# Side-chain substitutions in a minibinder against a PqqD family protein

The target is a PqqD family protein from Erythrobacteraceae.

Target sequence: MSEVISSRTVPLPAKDVLSTEVSGAAVLMSMDSGKFIELNETGRDIWKLTDGSTSVSQIVDTLQEQYDVAHDHCLAEVVALYRKLHEEGLVEISS

Starting binder: DEESSDEDIRMLKRMLEIMYILLQQVDDEEKREKLKKFIDRLIRVLDNGDEEEIEEYMVHFEIDL

The predicted pose of the binder on its target:
Amino acid sequence: MSEVISSRTVPLPAKDVLSTEVSGAAVLMSMDSGKFIELNETGRDIWKLTDGSTSVSQIVDTLQEQYDVAHDHCLAEVVALYRKLHEEGLVEISS
Amino acid sequence: DEESSDEDIRMLKRMLEIMYILLQQVDDEEKREKLKKFIDRLIRVLDNGDEEEIEEYMVHFEIDL
């Protein structure tokens, strides 16, 4: 069930996720599946903010300080990332 | 075997490189054991050329702001 990821969502890294930075990108690995996701530099920045205590709204605010981007576009991109990460078992979205 | 095999081999070698980097950074023995098992599996795929498992293991996701 792709339940609602919203501006109030507080994403938490999944328990069995490993991550490292390679050449400015972030690489995440699920220990459950053995799958890797490679994120570009922007995705790496979002992953660094993924700590179980920072909401999507706060992440968007932080990104808008660094990037010249409209709020709705930034929100859509952040939500898309977390939807993908949740599908791959890399973040927990509790509700 | 063929041209797609070359790209698959490059991807597998990159995954192996990343797994060894992760192994150097992880102290948790349970996570280290799981990672070593994945490394063994990947090495077997490289030796046998079993390409069926490769395609779903490395995903790129780009965020465009």

All structures and binding outcomes here are predictions, with no experimental measurement behind them.

## The second helix and the pairing of strands

The first variant combines Phe38Tyr and Ile63Arg. The binder's Phe38, in its second helix, rests on target Met29, Met31, Ser33 and Gly34, while Ile63, in its terminal strand, lies against target Thr42, Ile46, Leu81 and their neighbours. In silico, the pair should raise affinity, and the variant becomes the running best. Tyr38 adds hydrogen bonds to the backbone of target Met31 and Gly34, and Arg63 forms a salt bridge with target Glu38. The strand pairing also slips, so that binder residues 60 and 62 replace 57 and 59 opposite target Phe36. Either substitution could account for the gain.

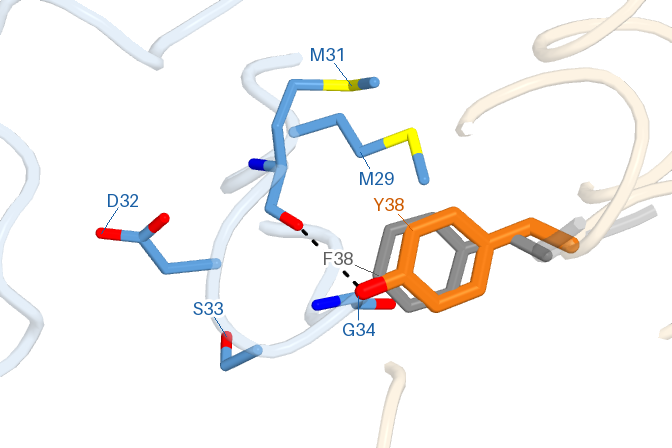
Phe38Tyr, with the old side chain in gray, the new one in orange, and target residues including Met29, Met31 and Gly34 in blue. The close-ups each come from a single predicted structure, whose polar contacts are dashed; the text counts only contacts that most of the models share.

Met15Phe and Phe61Leu alter two binder residues that touch target Phe36, one from the first helix and one from the strand. Predicted binding is worse than that of the running best, which is retained. Phe15 keeps its contact, but Leu61 moves to target Ile37, Leu39, Leu81 and Lys84 as the strand slides back toward its original pairing. The newer alignment may depend on Phe61, although Met15Phe could also contribute.

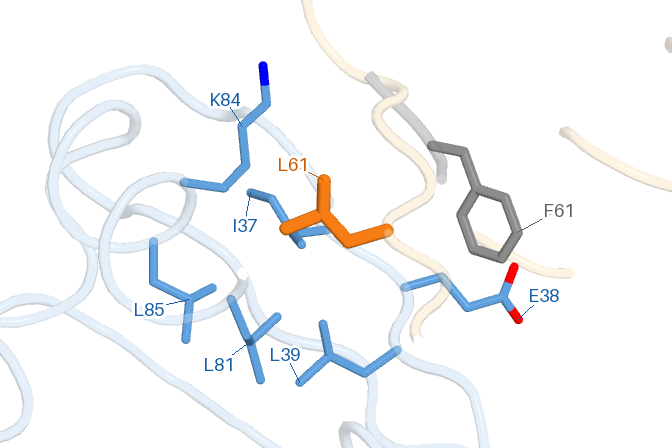
Phe61Leu near target Ile37, Leu39, Leu81 and Lys84, with the old binder laid onto the new pose.

Tyr38Asn removes the ring lying on target Met29, Met31 and Gly34, and His60Arg replaces a third-helix residue that touches target Gly34 and Lys35 and shares a backbone hydrogen bond with target Phe36. By the model's reckoning, this variant is a far weaker binder, and it is discarded. In the shifted pose, Asn38 keeps only part of the tyrosine's contacts and Arg60 hardly reaches the target. Both losses probably matter.

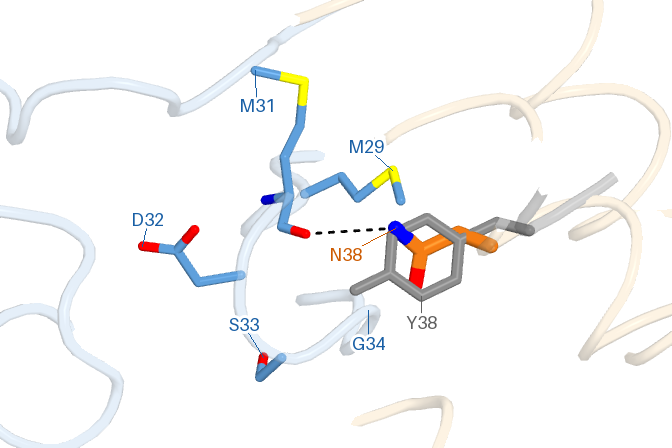
Tyr38Asn beside target Met29, Met31 and Gly34.

His60Leu changes the same histidine on its own. Following this substitution, the modelled complex shows improved binding, and Leu60 is carried forward. The leucine preserves the contact with target Lys35 and the backbone bond to target Phe36. It adds no new partner, so the contacts do not explain the improvement.

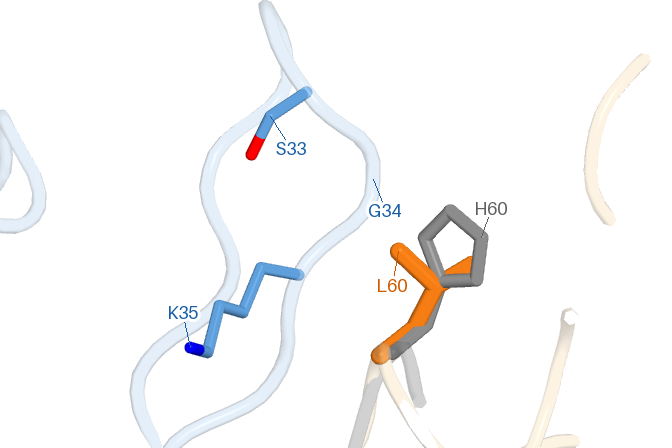
His60Leu beside target Ser33, Gly34 and Lys35.

## The terminal strand and the surface around target Met31

Leu22Thr affects a first-helix residue seated on target Leu18, Ser19, Thr20 and Met29. Its companion, Glu62Leu, removes a strand residue that forms salt bridges with target Lys35 and Lys84 and backbone bonds with target Phe36 and Glu38. Against the running best, the variant is predicted to be much weaker and is dropped. Thr22 hydrogen-bonds to target Thr20, but the pose moves and Leu62 only grazes the target. Losing the charge that links the two lysines is a plausible cause, as is the smaller nonpolar surface at position 22.

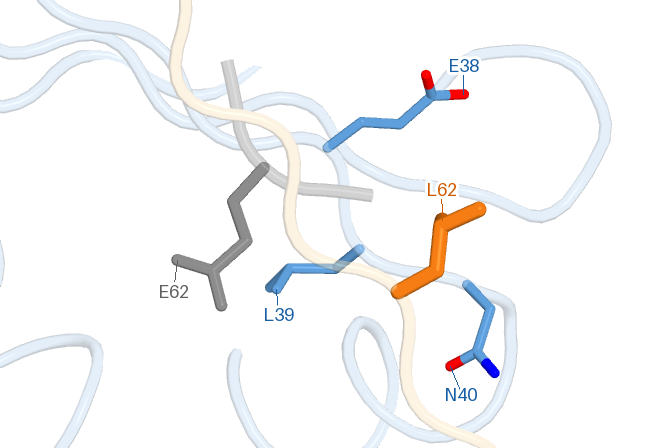
Glu62Leu near target Glu38, Leu39 and Asn40, with the old binder laid onto the new pose.

Tyr38Leu and Leu60Ile change the binder's contacts with the target's Met29 to Gly34 stretch and with target Lys35 and Phe36, respectively. In silico, they should lower affinity sharply, and neither is kept. Leu38 cannot make the hydroxyl's hydrogen bonds, and Ile60 loses the backbone pairing as the binder shifts. Isoleucine's branching near the backbone may also suit this helical position poorly.

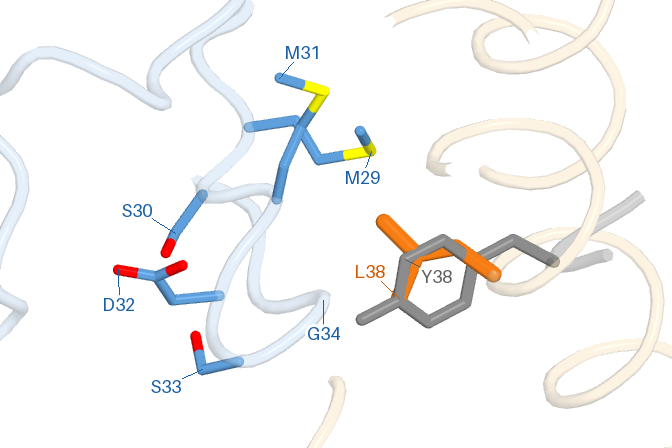
Tyr38Leu beside target Met29, Met31 and Gly34.

Glu62Asp shortens the side chain between target Lys35 and Lys84, while Leu65Phe enlarges the binder's last residue, which touches target Ile37, Leu81 and Lys84. Computed binding is worse than that of the running best, which stands. Asp62 loses both salt bridges, and Phe65 settles among target Thr42, Leu63, Tyr67 and Val69 as the strand realigns. Aspartate may be too short, or the phenylalanine may draw the strand away.

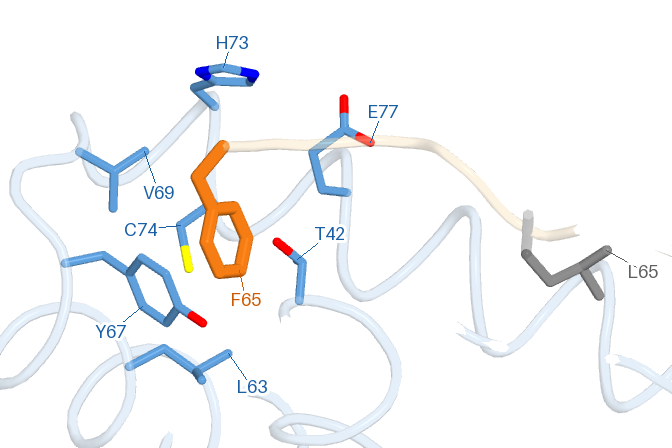
Leu65Phe near target Thr42, Leu63, Tyr67 and Val69, with the old binder laid onto the new pose.

Lys34Ser and Tyr38Gly trim two second-helix residues that both touch target Met31 and hydrogen-bond to its backbone. The model rates this variant a far weaker binder, and it is set aside. Ser34 scarcely meets the methionine and Gly38 has no lasting contact. The loss probably reflects this uncovered surface, perhaps compounded by glycine's tendency to loosen a helix.

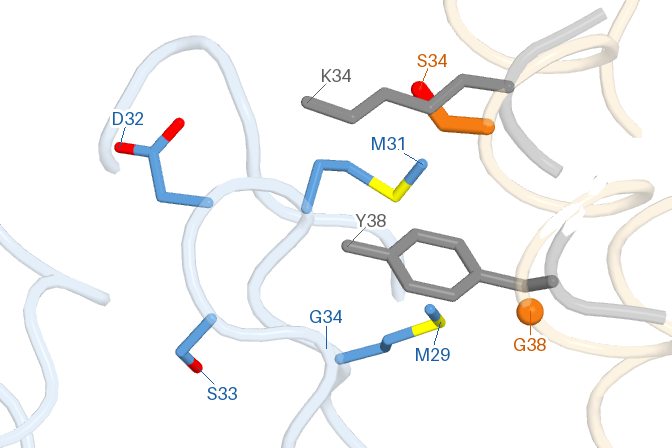
Tyr38Gly and Lys34Ser beside target Met29, Met31, Asp32 and Gly34.

Tyr38Leu next appears alone, replacing the residue that both covers the target's two methionines and bonds to the nearby backbone. The modelled complex shows severely impaired binding, so Tyr38 stays. Leu38 still touches target Met29, Met31 and Gly34, but the hydrogen bonds vanish and the pose shifts. Nonpolar contact alone appears insufficient here, and this substitution could by itself explain the earlier result with Leu60Ile.

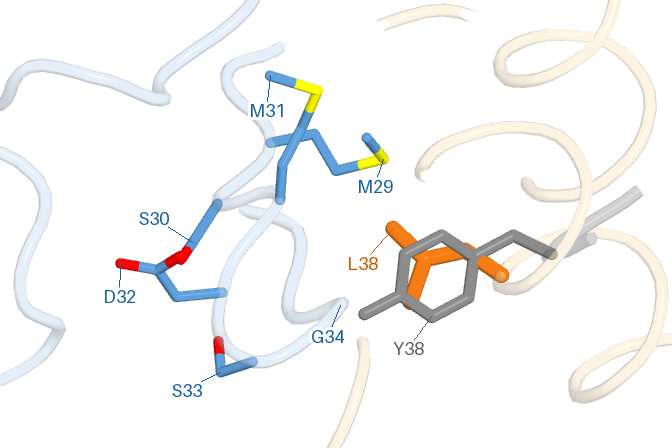
Tyr38Leu, as a single substitution, beside target Met29, Met31 and Gly34.

## The helices over target Thr20 and Met29

Gln25Thr changes a first-helix residue that hydrogen-bonds to target Thr20, and Val59Met changes one that only brushes target Lys35. Compared with the running best, predicted binding is about equivalent, and the variant is not adopted. Thr25 makes no persistent contact, while Met59 remains peripheral. The Gln25 hydrogen bond therefore seems dispensable, perhaps because water can replace it.

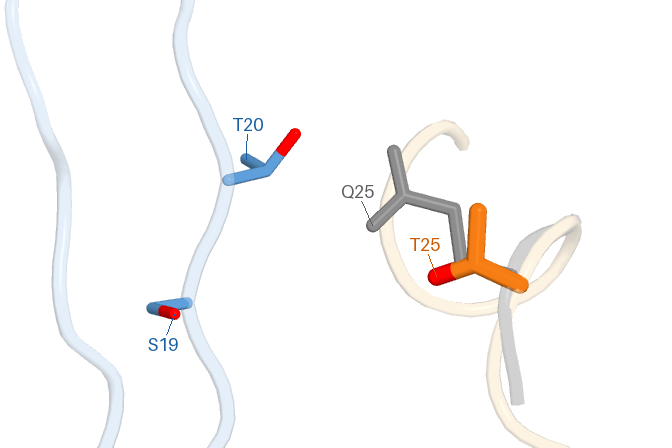
Gln25Thr beside target Ser19 and Thr20.

Ile18Thr alters the binder's contact with target Val27 and Phe36, and Gln25Arg again replaces the partner of target Thr20. In silico, the pair should greatly lower affinity, and it is rejected. Thr18 touches the same residues and Arg25 keeps the hydrogen bond, but several contacts of binder residues 60 to 62 disappear. A hydroxyl on this nonpolar patch is a likely liability, although the arginine's effect is not isolated.

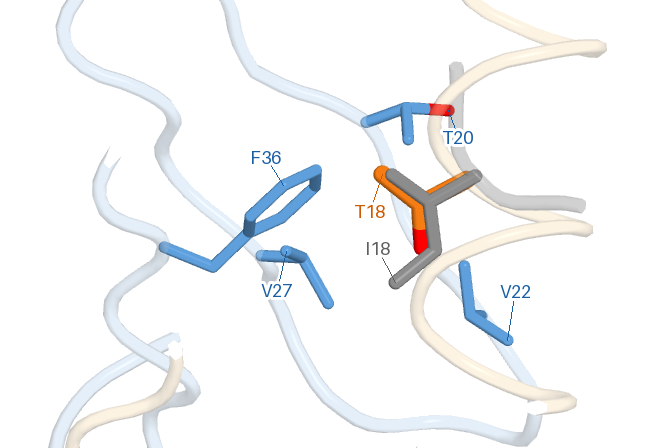
Ile18Thr beside target Thr20, Val22, Val27 and Phe36.

Leu35Phe enlarges a second-helix residue resting on target Met29 and Met31. Predicted binding is worse than that of the running best, so the leucine remains. Phe35 keeps both contacts and also reaches target Leu18, while binder Lys31 and Lys34 gain salt bridges. These additions do not explain the decline, though the rigid ring may fit less comfortably.

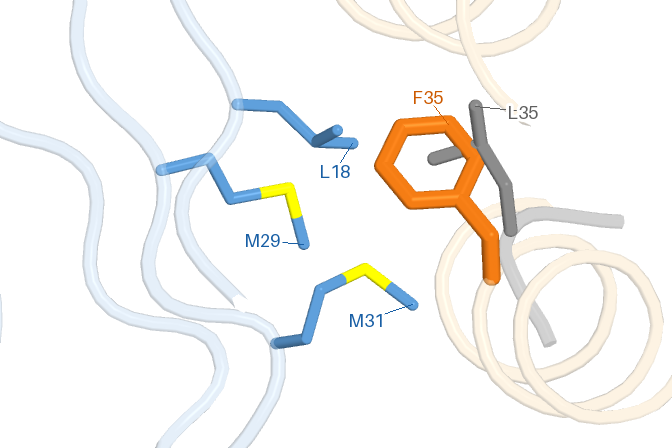
Leu35Phe beside target Leu18, Met29 and Met31.

Leu35Lys puts a charge on that methionine-facing position, and Glu62Arg reverses the charge between target Lys35 and Lys84. By the model's reckoning, the variant is a much weaker binder, and it goes no further. The pose changes, leaving both new side chains with only glancing contacts. Lysine probably suits the nonpolar surface poorly, and arginine would be repelled by the target's lysines.

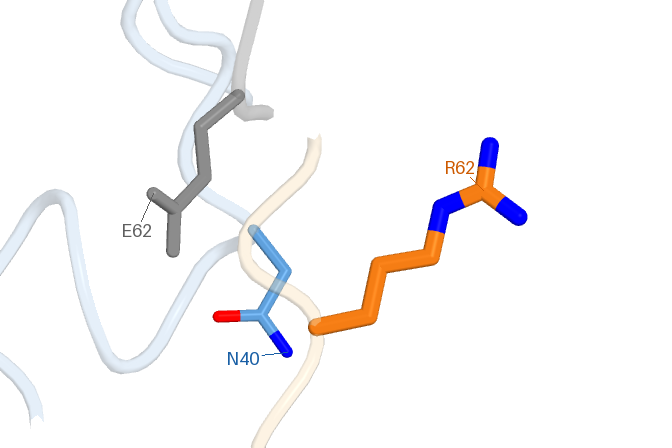
Glu62Arg near target Asn40, with the old binder laid onto the new pose.

## The face around target Val27 and the binder's C-terminus

Arg14Phe removes a first-helix salt bridge with target Glu38, and Asp64Val changes a strand residue whose backbone pairs with that same glutamate. Following these substitutions, the modelled complex shows improved binding, and it becomes the running best. Phe14 lies on target Val22 and Val27, and binder Ile18 extends its contacts to target Thr20 and Val22. Val64 keeps the backbone bond and meets target Ile37, Leu39 and Lys84, partly taking over from binder Leu65. Both substitutions plausibly bury more nonpolar surface, while binder Arg63 still supplies a countercharge for the glutamate.

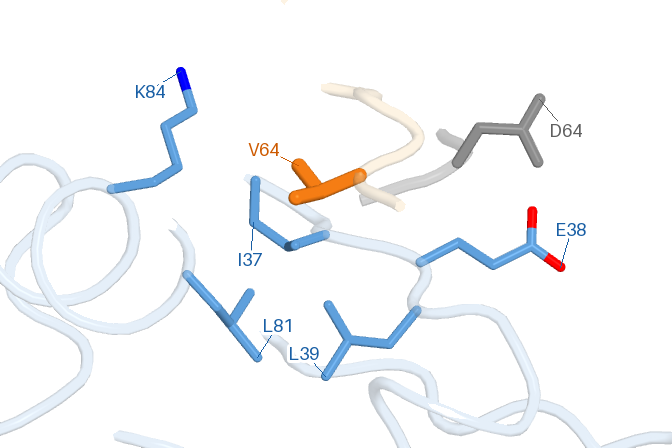
Asp64Val beside target Ile37, Glu38, Leu39, Leu81 and Lys84.

Met19Leu changes a first-helix residue lying on target Met29 and Phe36. Against the running best, the variant is predicted to be about equal, and Met19 is retained. Leu19 touches the same two residues, suggesting that either hydrophobic side chain can fill this space.

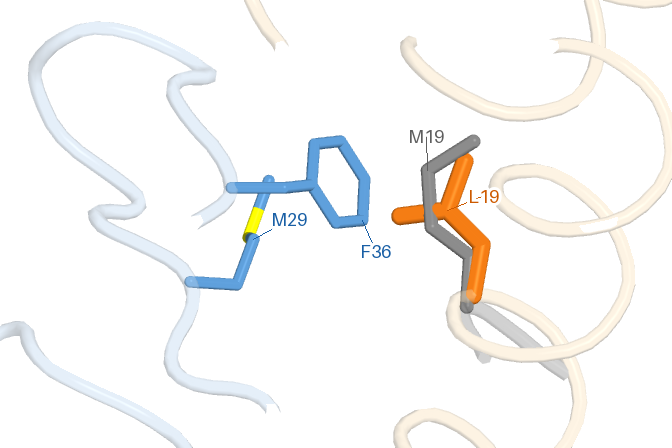
Met19Leu beside target Met29 and Phe36.

Ile18Val shortens the residue now spanning target Thr20, Val22, Val27 and Phe36, and Leu60Gln makes the contact with target Lys35 polar. In silico, the pair should lower affinity, and it is not kept. Gln60 holds the existing contacts and adds a hydrogen bond to the backbone of target Ser33, but Val18 no longer reaches target Thr20 or Val22. The reduced packing is a reasonable explanation, though neither change is tested alone.

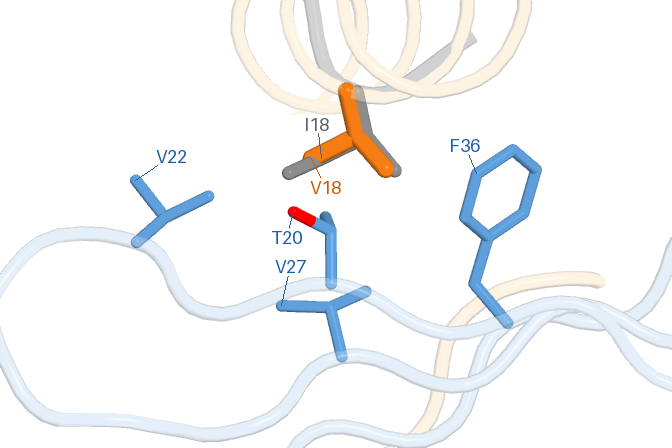
Ile18Val beside target Thr20, Val22, Val27 and Phe36.

Gln25Arg returns at the contact with target Thr20, together with Leu35Pro at the contact with target Met29 and Met31. Computed binding is far worse than that of the running best, which is unchanged. The model cannot place this binder reliably, so no contacts can be assigned. Proline lacks the backbone hydrogen that a helix needs and may distort the second helix, although Arg25 could share the responsibility.

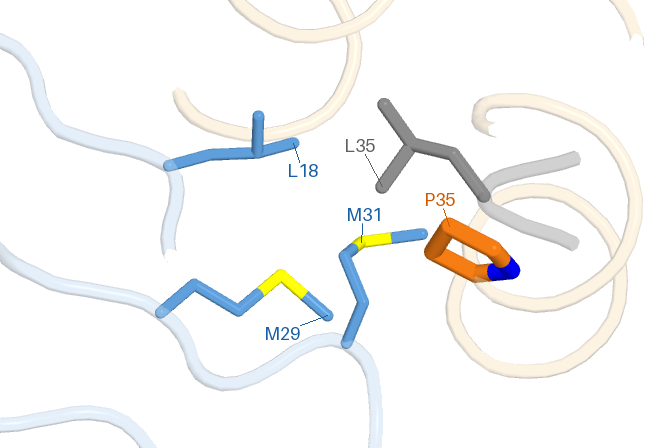
Leu35Pro near target Leu18, Met29 and Met31, with the variant laid onto the earlier design's pose.

Ile43Glu changes a second-helix residue with no lasting target contact, and Leu65Asn replaces the terminal residue, which touches target Leu81 and bonds through its backbone to target Asn40. The model rates this variant a stronger binder, and both substitutions are kept. Glu43 also stays clear of the target, and Asn65 only skims target Asn40. The contacts offer no explanation for the gain.

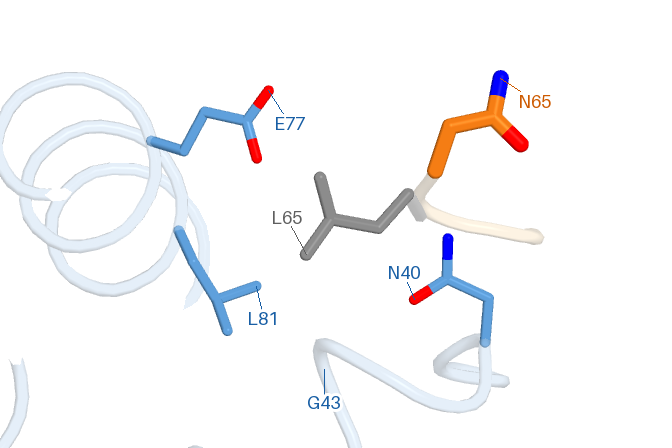
Leu65Asn near target Asn40, Gly43, Glu77 and Leu81.

## What the target asks of a binder

This last variant is the best overall, with a confidently modelled interface and far better predicted binding than the starting design. It carries Arg14Phe, Phe38Tyr, Ile43Glu, His60Leu, Ile63Arg, Asp64Val and Leu65Asn.

Final binder: DEESSDEDIRMLKFMLEIMYILLQQVDDEEKREKLKKYIDRLERVLDNGDEEEIEEYMVLFERVN

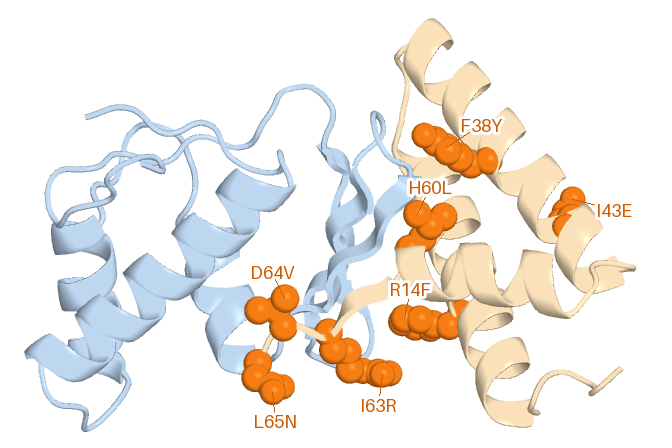
The final complex, with the target in pale blue, the binder in pale orange and the side chains that differ from the start as orange spheres.

The predictions favor a hydrophobic helical face over target Leu18, Val22, Val27, Met29, Met31 and Phe36. The binder supplies it with Phe14, Met15, Ile18, Leu22, Leu35 and either methionine or leucine at position 19. At position 38 they favor tyrosine, which combines packing with hydrogen bonds to the backbone of target Met31 and Gly34.

They also favor backbone pairing with target Phe36 and Glu38. Along this stretch, the preferred binder has Leu60 against target Lys35, Phe61 on target Phe36, Glu62 between target Lys35 and Lys84, Arg63 beside target Glu38, and Val64 against target Ile37 and Leu39. Binder positions 25 and 59 appear more tolerant, and the final residue need not be hydrophobic.

The predictions disfavor replacing binder Tyr38 or enlarging Leu35 to phenylalanine. On the less direct evidence of paired substitutions, they also disfavor smaller or polar residues at binder positions 18 and 22, charge or proline at 35, and the loss of glutamate at 62.